# Mutating a minibinder against a YgiT-type zinc finger protein

The binder covers a mixed surface on its target, a YgiT-type zinc finger domain-containing protein: an N-terminal loop, several stretches of strand and one face of a helix, where acidic side chains lie among nonpolar ones. The binder has 82 residues and meets this surface with two helices and the loop between them.

Target sequence: MKCVICKHGETKEGTTTVTFDRDGMTLVVKDVPAQVCTNCGEDYVDEHVAHEILAIAERMAKSGAQVDVRRYVPGSAMPC

Starting binder: NSPMARKAMELLEHLRILVMIVRRFKKGGLNVSERTIKKVRRHISVAIKMLEELRKSGDPDYEALKREFDSLVSEFKRLMAQ

Predicted complex (target, then binder):
Amino acid sequence: MKCVICKHGETKEGTTTVTFDRDGMTLVVKDVPAQVCTNCGEDYVDEHVAHEILAIAERMAKSGAQVDVRRYVPGSAMPC
Amino acid sequence: NSPMARKAMELLEHLRILVMIVRRFKKGGLNVSERTIKKVRRHISVAIKMLEELRKSGDPDYEALKREFDSLVSEFKRLMAQ
Repeated sequence: MKCVICKHGETKEGTTTVTFDRDGMTLVVKDVPAQVCTNCGEDYVDEHVAHEILAIAERMAKSGAQVDVRRYVPGSAMPC
Repeated sequence: NSPMARKAMELLEHLRILVMIVRRFKKGGLNVSERTIKKVRRHISVAIKMLEELRKSGDPDYEALKREFDSLVSEFKRLMAQ
């Protein structure tokens, strides 16, 4: 698609890294599917993917884990 | 829909997802990264310009898109004030 932010580049399928922070807790989710602009680097994550990574972050926050770095796995909301 | 209206709809869809992320984080006591906040602000800035173009051109989708935009901005400001 054409990038809606810079209006000059086209987006292509790629990945992005999403980081979540709270005092004493850090979650890094790598390989999150996104459309990434080839001109400005803006990334666009689909709504269902966003819901999955939010569920992961909320579960980690409740578990008391302090640091987790993982890859996105479609449809699982890992680690279940 | 006009090409500009479709682009504005697409932008607002992405902005809605970003605001939902911020809302869920604030409710859960999670810090919203500076990168995410900057993404929201960029989307807002571009949306303002797109909506002004739709208004000037008399686009029939302007009113609905403006209402959605205003709602999203209001929610974002409320969340950031927490």

Every structure and outcome here reflects a computational prediction of the interface, not a laboratory measurement. Each mutant is built on the running best and compared with it, and only improvements are carried forward. Residues belong to the binder unless marked as the target's.

## R24E

Problem: R24, in helix 1, rests on target L54 and forms a salt bridge with target E58. If I introduce R24E, does predicted binding go down?

Solution: No, it goes up, and R24E is kept. E24 still touches target L54 but loses the bridge. Elsewhere, S33 meets target T19 and M20 leaves target L54. These contacts do not readily explain the gain.

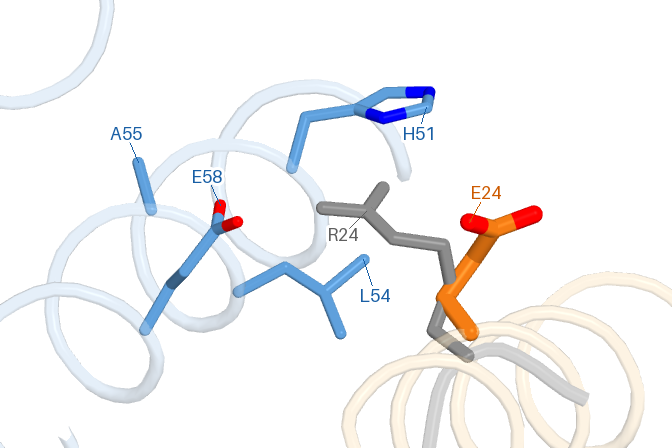
R24E is shown with target H51, L54, A55 and E58, with the old side chain gray, the new one orange and target residues blue. Throughout, dashed lines are the polar contacts of just the one model drawn; the description keeps to bonds found in a majority of the models.

## I21M

Problem: I21, in helix 1, lies against target A50. Does I21M improve predicted recognition of the target?

Solution: Yes, recognition improves, and I21M is kept. M21 touches the same alanine, so its flexible, unbranched chain may simply fit better. Meanwhile, S33 leaves target T19, and E13 comes near the like charge of target E47.

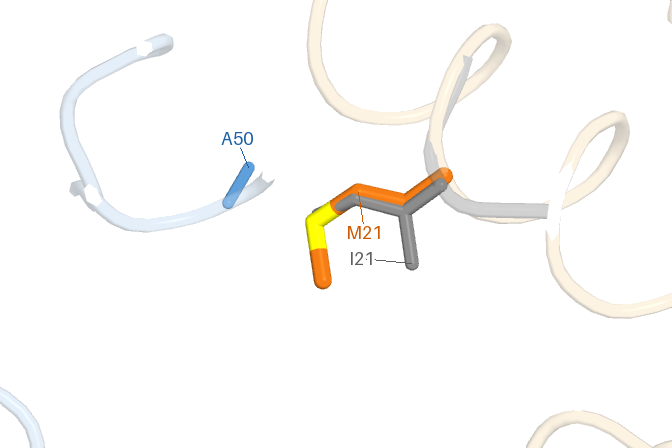
I21M is shown beside target A50.

## K39H

Problem: K39, in helix 2, forms salt bridges with target E42 and D43 and hydrogen-bonds to the latter's backbone. Is the K39H mutant predicted to bind more strongly?

Solution: No, it appears to bind far more weakly, and the binder cannot be placed reliably on the target. Histidine, shorter and mostly uncharged, probably cannot engage both acids as lysine does.

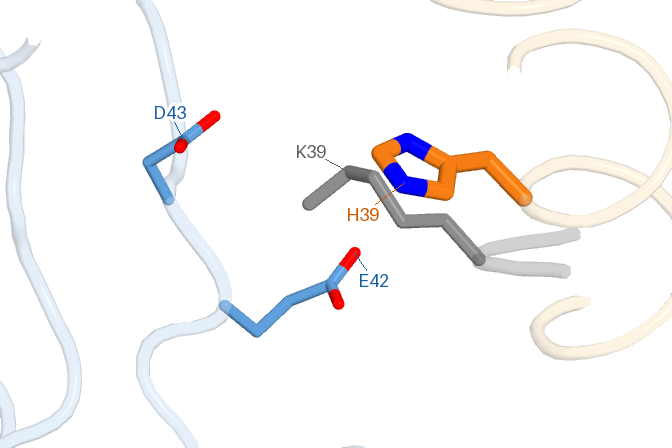
K39H is shown with target E42 and D43.

## R35K

Problem: R35, in helix 2, forms a salt bridge with target D43. If I introduce R35K, does modelled binding drop?

Solution: No, it holds steady, so R35 stays. Lysine keeps the bridge and adds hydrogen bonds to target T16 and the backbone of target T17, while M21 reaches target I53. The shared positive charge may matter more than these additions.

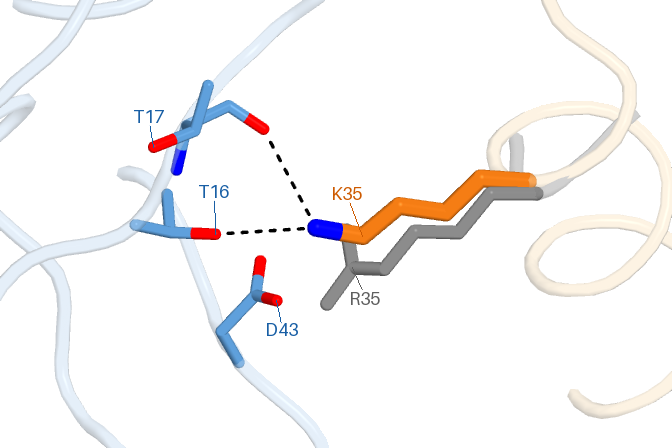
R35K appears with target T16, T17 and D43.

## L11F

Problem: L11, in helix 1, sits against target V4. Does L11F confer better predicted recognition?

Solution: No, recognition worsens. F11 touches target V4 and I5, and helix 2 gains packing against target E42 and Y44, but E10 loses target V4. The larger ring may disturb a fit that suits leucine.

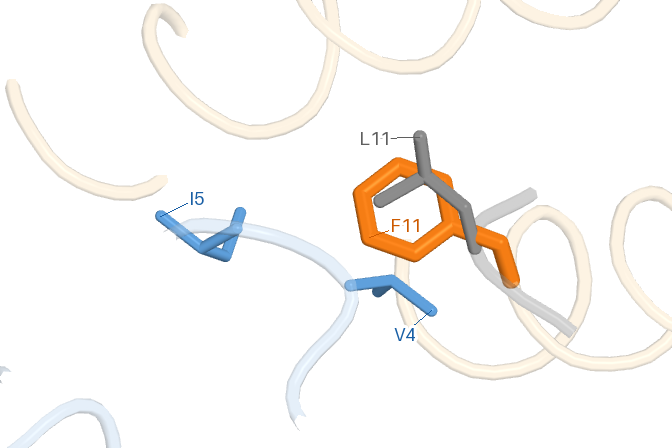
L11F is shown beside target V4 and I5.

## N31Y

Problem: N31, in the loop, rests against target D21, and their backbones share a hydrogen bond. Is the N31Y mutant predicted to bind more strongly?

Solution: No, it appears comparable. Tyrosine keeps both contacts, and S33 touches target T19. A bond between backbones needs no particular side chain, which probably explains the tolerance.

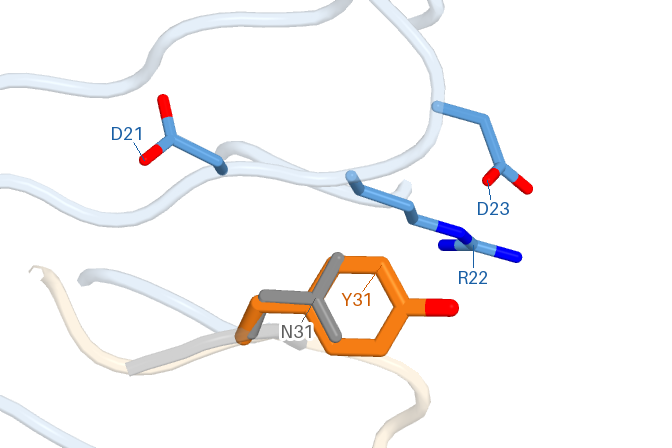
N31Y appears with target D21, R22 and D23.

## M20N

Problem: M20, in helix 1, leans on target H51. If I introduce M20N, does predicted binding go down?

Solution: Yes, it drops. N20 finds no lasting partner, although S33 gains packing and a backbone hydrogen bond with target T19. Short, polar asparagine probably cannot replace methionine's long nonpolar reach.

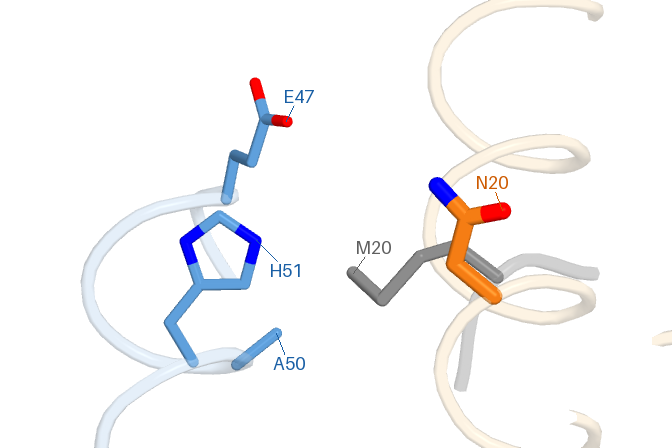
M20N is shown with target E47, A50 and H51.

## E10M and R16Y

Problem: In helix 1, E10 touches target V4 and R16 forms a salt bridge with target E47. Do E10M and R16Y together improve computed recognition?

Solution: No, recognition worsens. M10 only grazes target M1 and V4, and Y16 hardly reaches target E47. The lost salt bridge is a plausible cause, but neither mutation is tested alone.

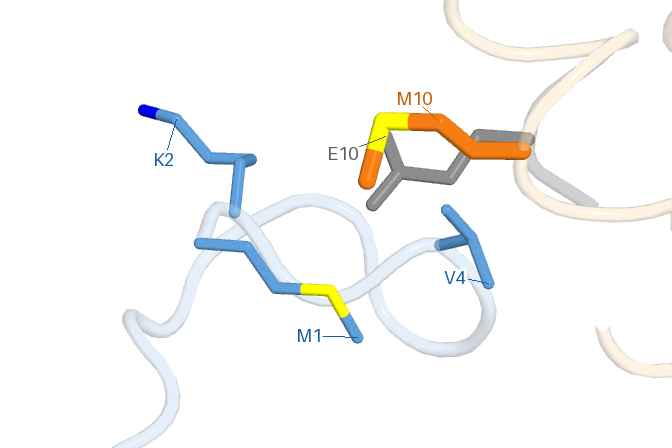
E10M is shown with target M1, K2 and V4.

## N31L

Problem: Loop residue N31 meets target D21 through packing and a backbone hydrogen bond. Is the N31L mutant expected to bind more tightly?

Solution: No, it looks much the same. Leucine preserves both contacts, suggesting that asparagine's polar amide contributes little here.

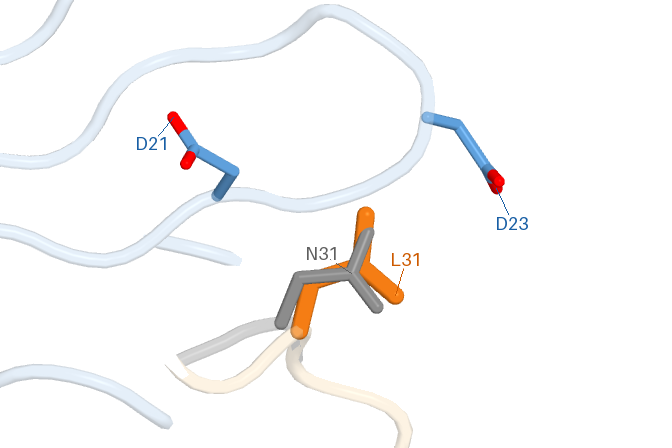
N31L appears beside target D21 and D23.

## K7S

Problem: The binder's K7, in helix 1, only brushes target V4. If I introduce K7S, does modelled binding fall?

Solution: No, it rises, and K7S joins the running best. Serine's contact with target V4 is just as faint, so the contacts leave the gain unexplained. In the starting design the lysine lies near target K2, which makes relief of charge repulsion one possibility.

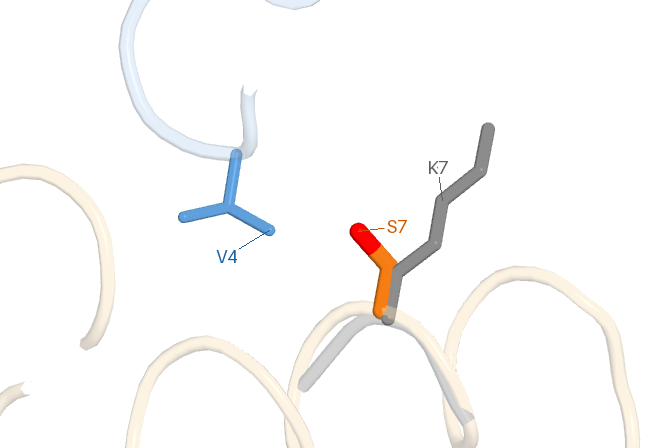
K7S is shown beside target V4.

## N31Q

Problem: In the running best, the backbone of loop residue N31 still bonds to that of target D21. Does N31Q improve predicted recognition?

Solution: No, recognition is unaffected, and N31 stays. Glutamine keeps the bond, as tyrosine and leucine do, so this position seems to work through its backbone.

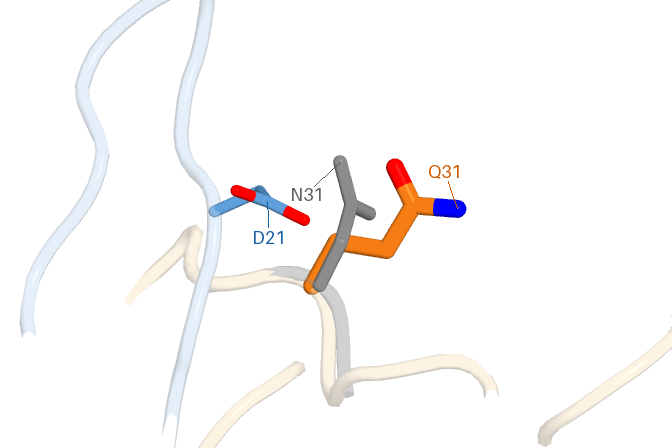
N31Q appears beside target D21.

## H14F

Problem: H14, in helix 1, lies against target M1 and Y44. Is the H14F mutant predicted to bind more strongly?

Solution: Yes, it appears to, and H14F is kept. F14 has the same partners, while I17 gains contact with target D46. A nonpolar ring probably suits the methionine and tyrosine better than histidine, whose nitrogens are costly to shield from water.

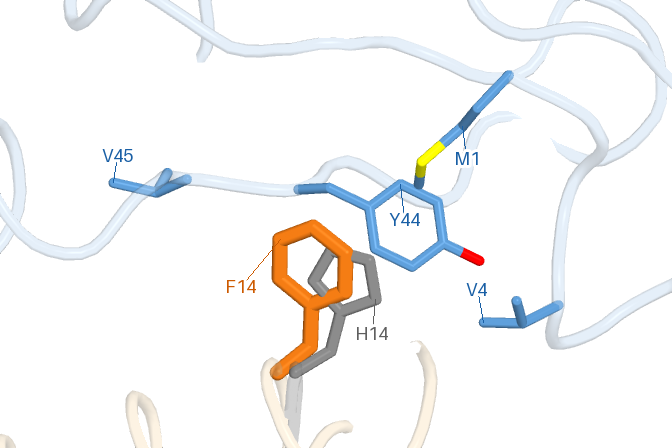
H14F is shown with target M1, V4, Y44 and V45.

## M50D

Problem: M50, in helix 2, rests against target K7. If I introduce M50D, does predicted binding go down?

Solution: No, it goes up, and M50D is carried forward. D50 forms a salt bridge with target K7, which also gains a hydrogen bond with binder S7, and R42 settles against target I5. Pairing the lysine's charge likely offers more than nonpolar contact does.

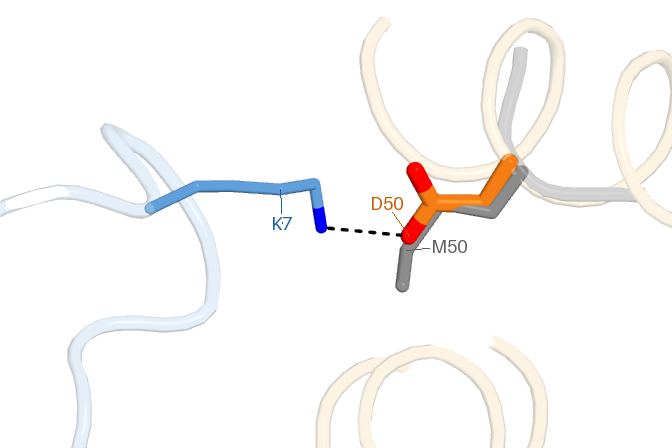
M50D is shown beside target K7.

## F14H

Problem: F14, in helix 1, contacts target M1 and Y44. Does restoring histidine with F14H improve modelled recognition?

Solution: No, recognition worsens. H14 holds on to target Y44 but loses target M1. The swap has now been made in both directions, and both results point to a preference for the more hydrophobic ring.

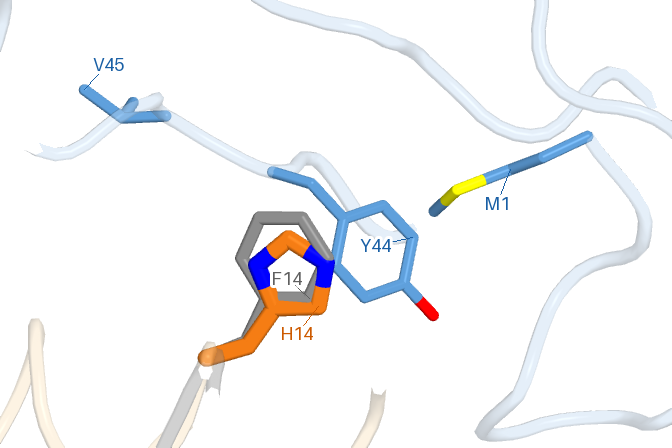
F14H appears with target M1, Y44 and V45.

## S33N

Problem: S33, in the loop, makes only glancing contact with target T19. Is the S33N mutant predicted to bind more strongly?

Solution: No, it appears comparable. N33 lies against target T19 and hydrogen-bonds to its backbone. The new bond may merely replace one with water, giving little net benefit.

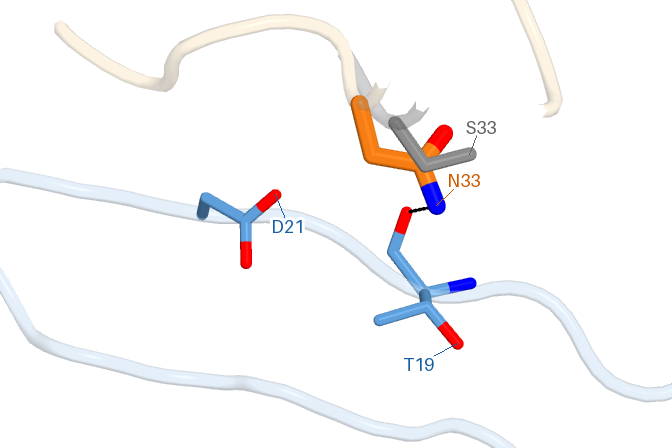
S33N is shown with target T19 and D21.

## K39N

Problem: K39, in helix 2, pairs with target E42 and D43 and bonds to the latter's backbone. If I introduce K39N, does computed binding drop?

Solution: Yes, it drops steeply. N39 scarcely reaches target E42, and both salt bridges and the hydrogen bond disappear. As with histidine, a shorter side chain lacking a firm positive charge seems unable to serve this acidic pair.

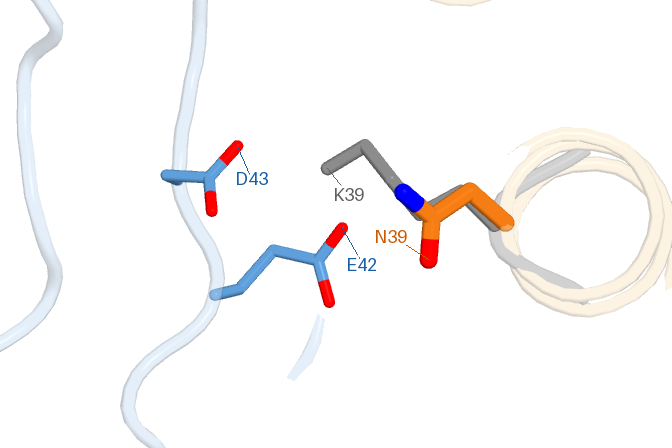
K39N appears with target E42 and D43.

## E13K

Problem: E13, in helix 1, sits near target E47, another negative charge. Does E13K confer better predicted recognition?

Solution: No, recognition is unchanged, so E13 stays. K13 trades the like-charge pairing for a salt bridge with target D46. That looks favorable, and the contacts do not explain why it brings no gain.

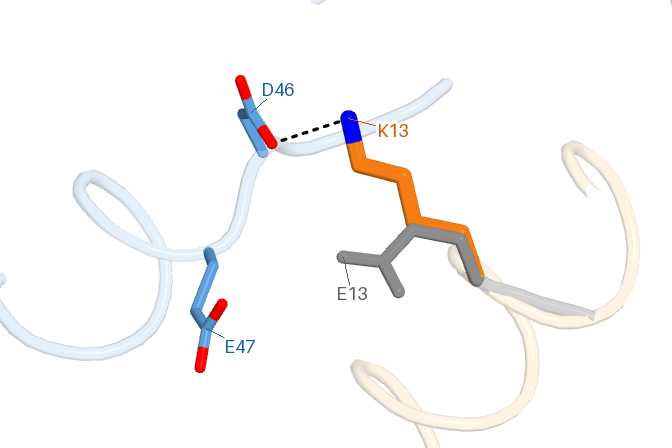
E13K is shown beside target D46 and E47.

## F25A and G28I

Problem: Late in helix 1, F25 lies against target F20 and L54, and the backbone of G28 hydrogen-bonds to target R22. Is the mutant with F25A and G28I predicted to bind more strongly?

Solution: Yes, it appears stronger, and both mutations are kept. A25 retains target F20, I28 rests on target E58, and L30 gains target L27, A57 and A61. M20 and M21 lose target L54 and I53, respectively. Moving bulk from position 25 to 28 may let L30 settle into a nonpolar patch, but neither mutation can be credited alone.

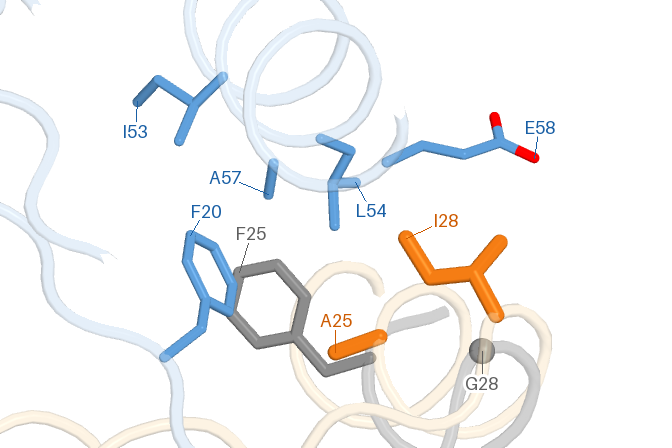
F25A and G28I are shown with target F20, I53, L54, A57 and E58.

## M21L

Problem: M21, in helix 1, touches target A50. If I introduce M21L, does predicted binding go down?

Solution: No, it holds steady, and M21 stays. L21 contacts target F20 and L54 instead, while L30 loses target A61, so gains and losses may cancel. Leucine and methionine both lack isoleucine's branch beside the backbone, which could matter here.

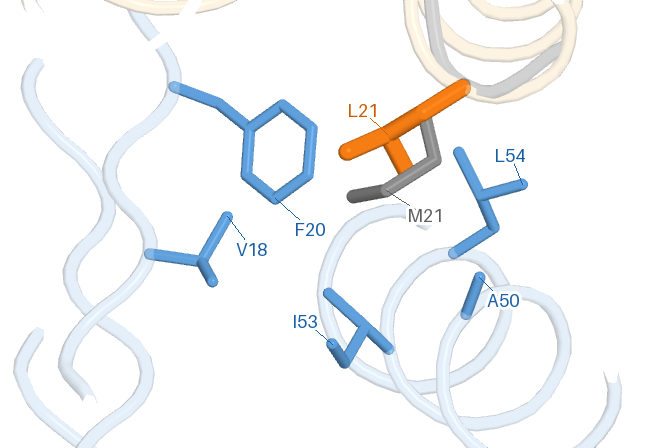
M21L appears with target V18, F20, A50, I53 and L54.

## The final design and what the target wants

The overall best carries K7S, H14F, I21M, R24E, F25A, G28I and M50D. Its predicted binding is far better than the starting design's, and its interface is modelled with confidence.

Final binder: NSPMARSAMELLEFLRILVMMVREAKKIGLNVSERTIKKVRRHISVAIKDLEELRKSGDPDYEALKREFDSLVSEFKRLMAQ

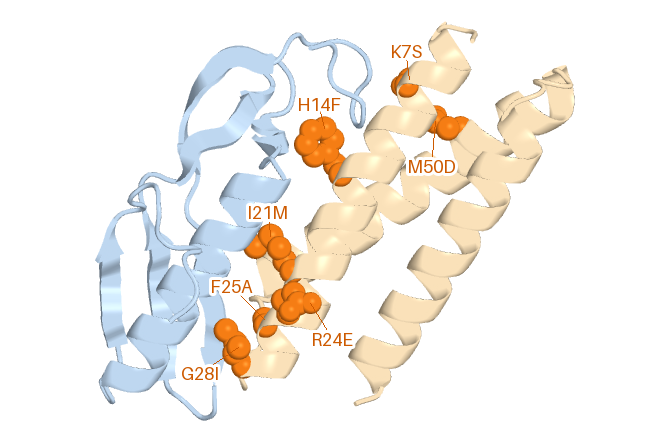
The whole final complex is shown with the target pale blue, the binder pale orange and side chains that differ from the start as orange spheres.

Most clearly, the predictions favor lysine at position 39, whose long, positive side chain meets target E42 and D43. R35 and R42 pair with the same acidic patch, and lysine serves equally at 35. Aspartate is favored at 50, opposite target K7, along with a small polar serine at 7. R16, facing target E47, may be worth keeping, though it is never changed alone.

Elsewhere, the predictions favor nonpolar side chains of suitable shape: leucine at 11 against target V4, phenylalanine at 14 against target M1 and Y44, methionine at 20 against target H51, and methionine or leucine at 21. Small A25 and bulkier I28 are favored as a pair, with L30 lying across target F20, L27, A57 and A61. Glutamate outranks arginine at 24 for unclear reasons, while position 31 bonds through its backbone and accepts every side chain tried.

The predictions argue against shorter, neutral residues at 39, phenylalanine's bulk at 11, a polar ring at 14 and a short polar residue at 20. They also caution against valuing every new hydrogen bond or salt bridge, since those added at 13, 33 and 35 leave predicted binding about the same.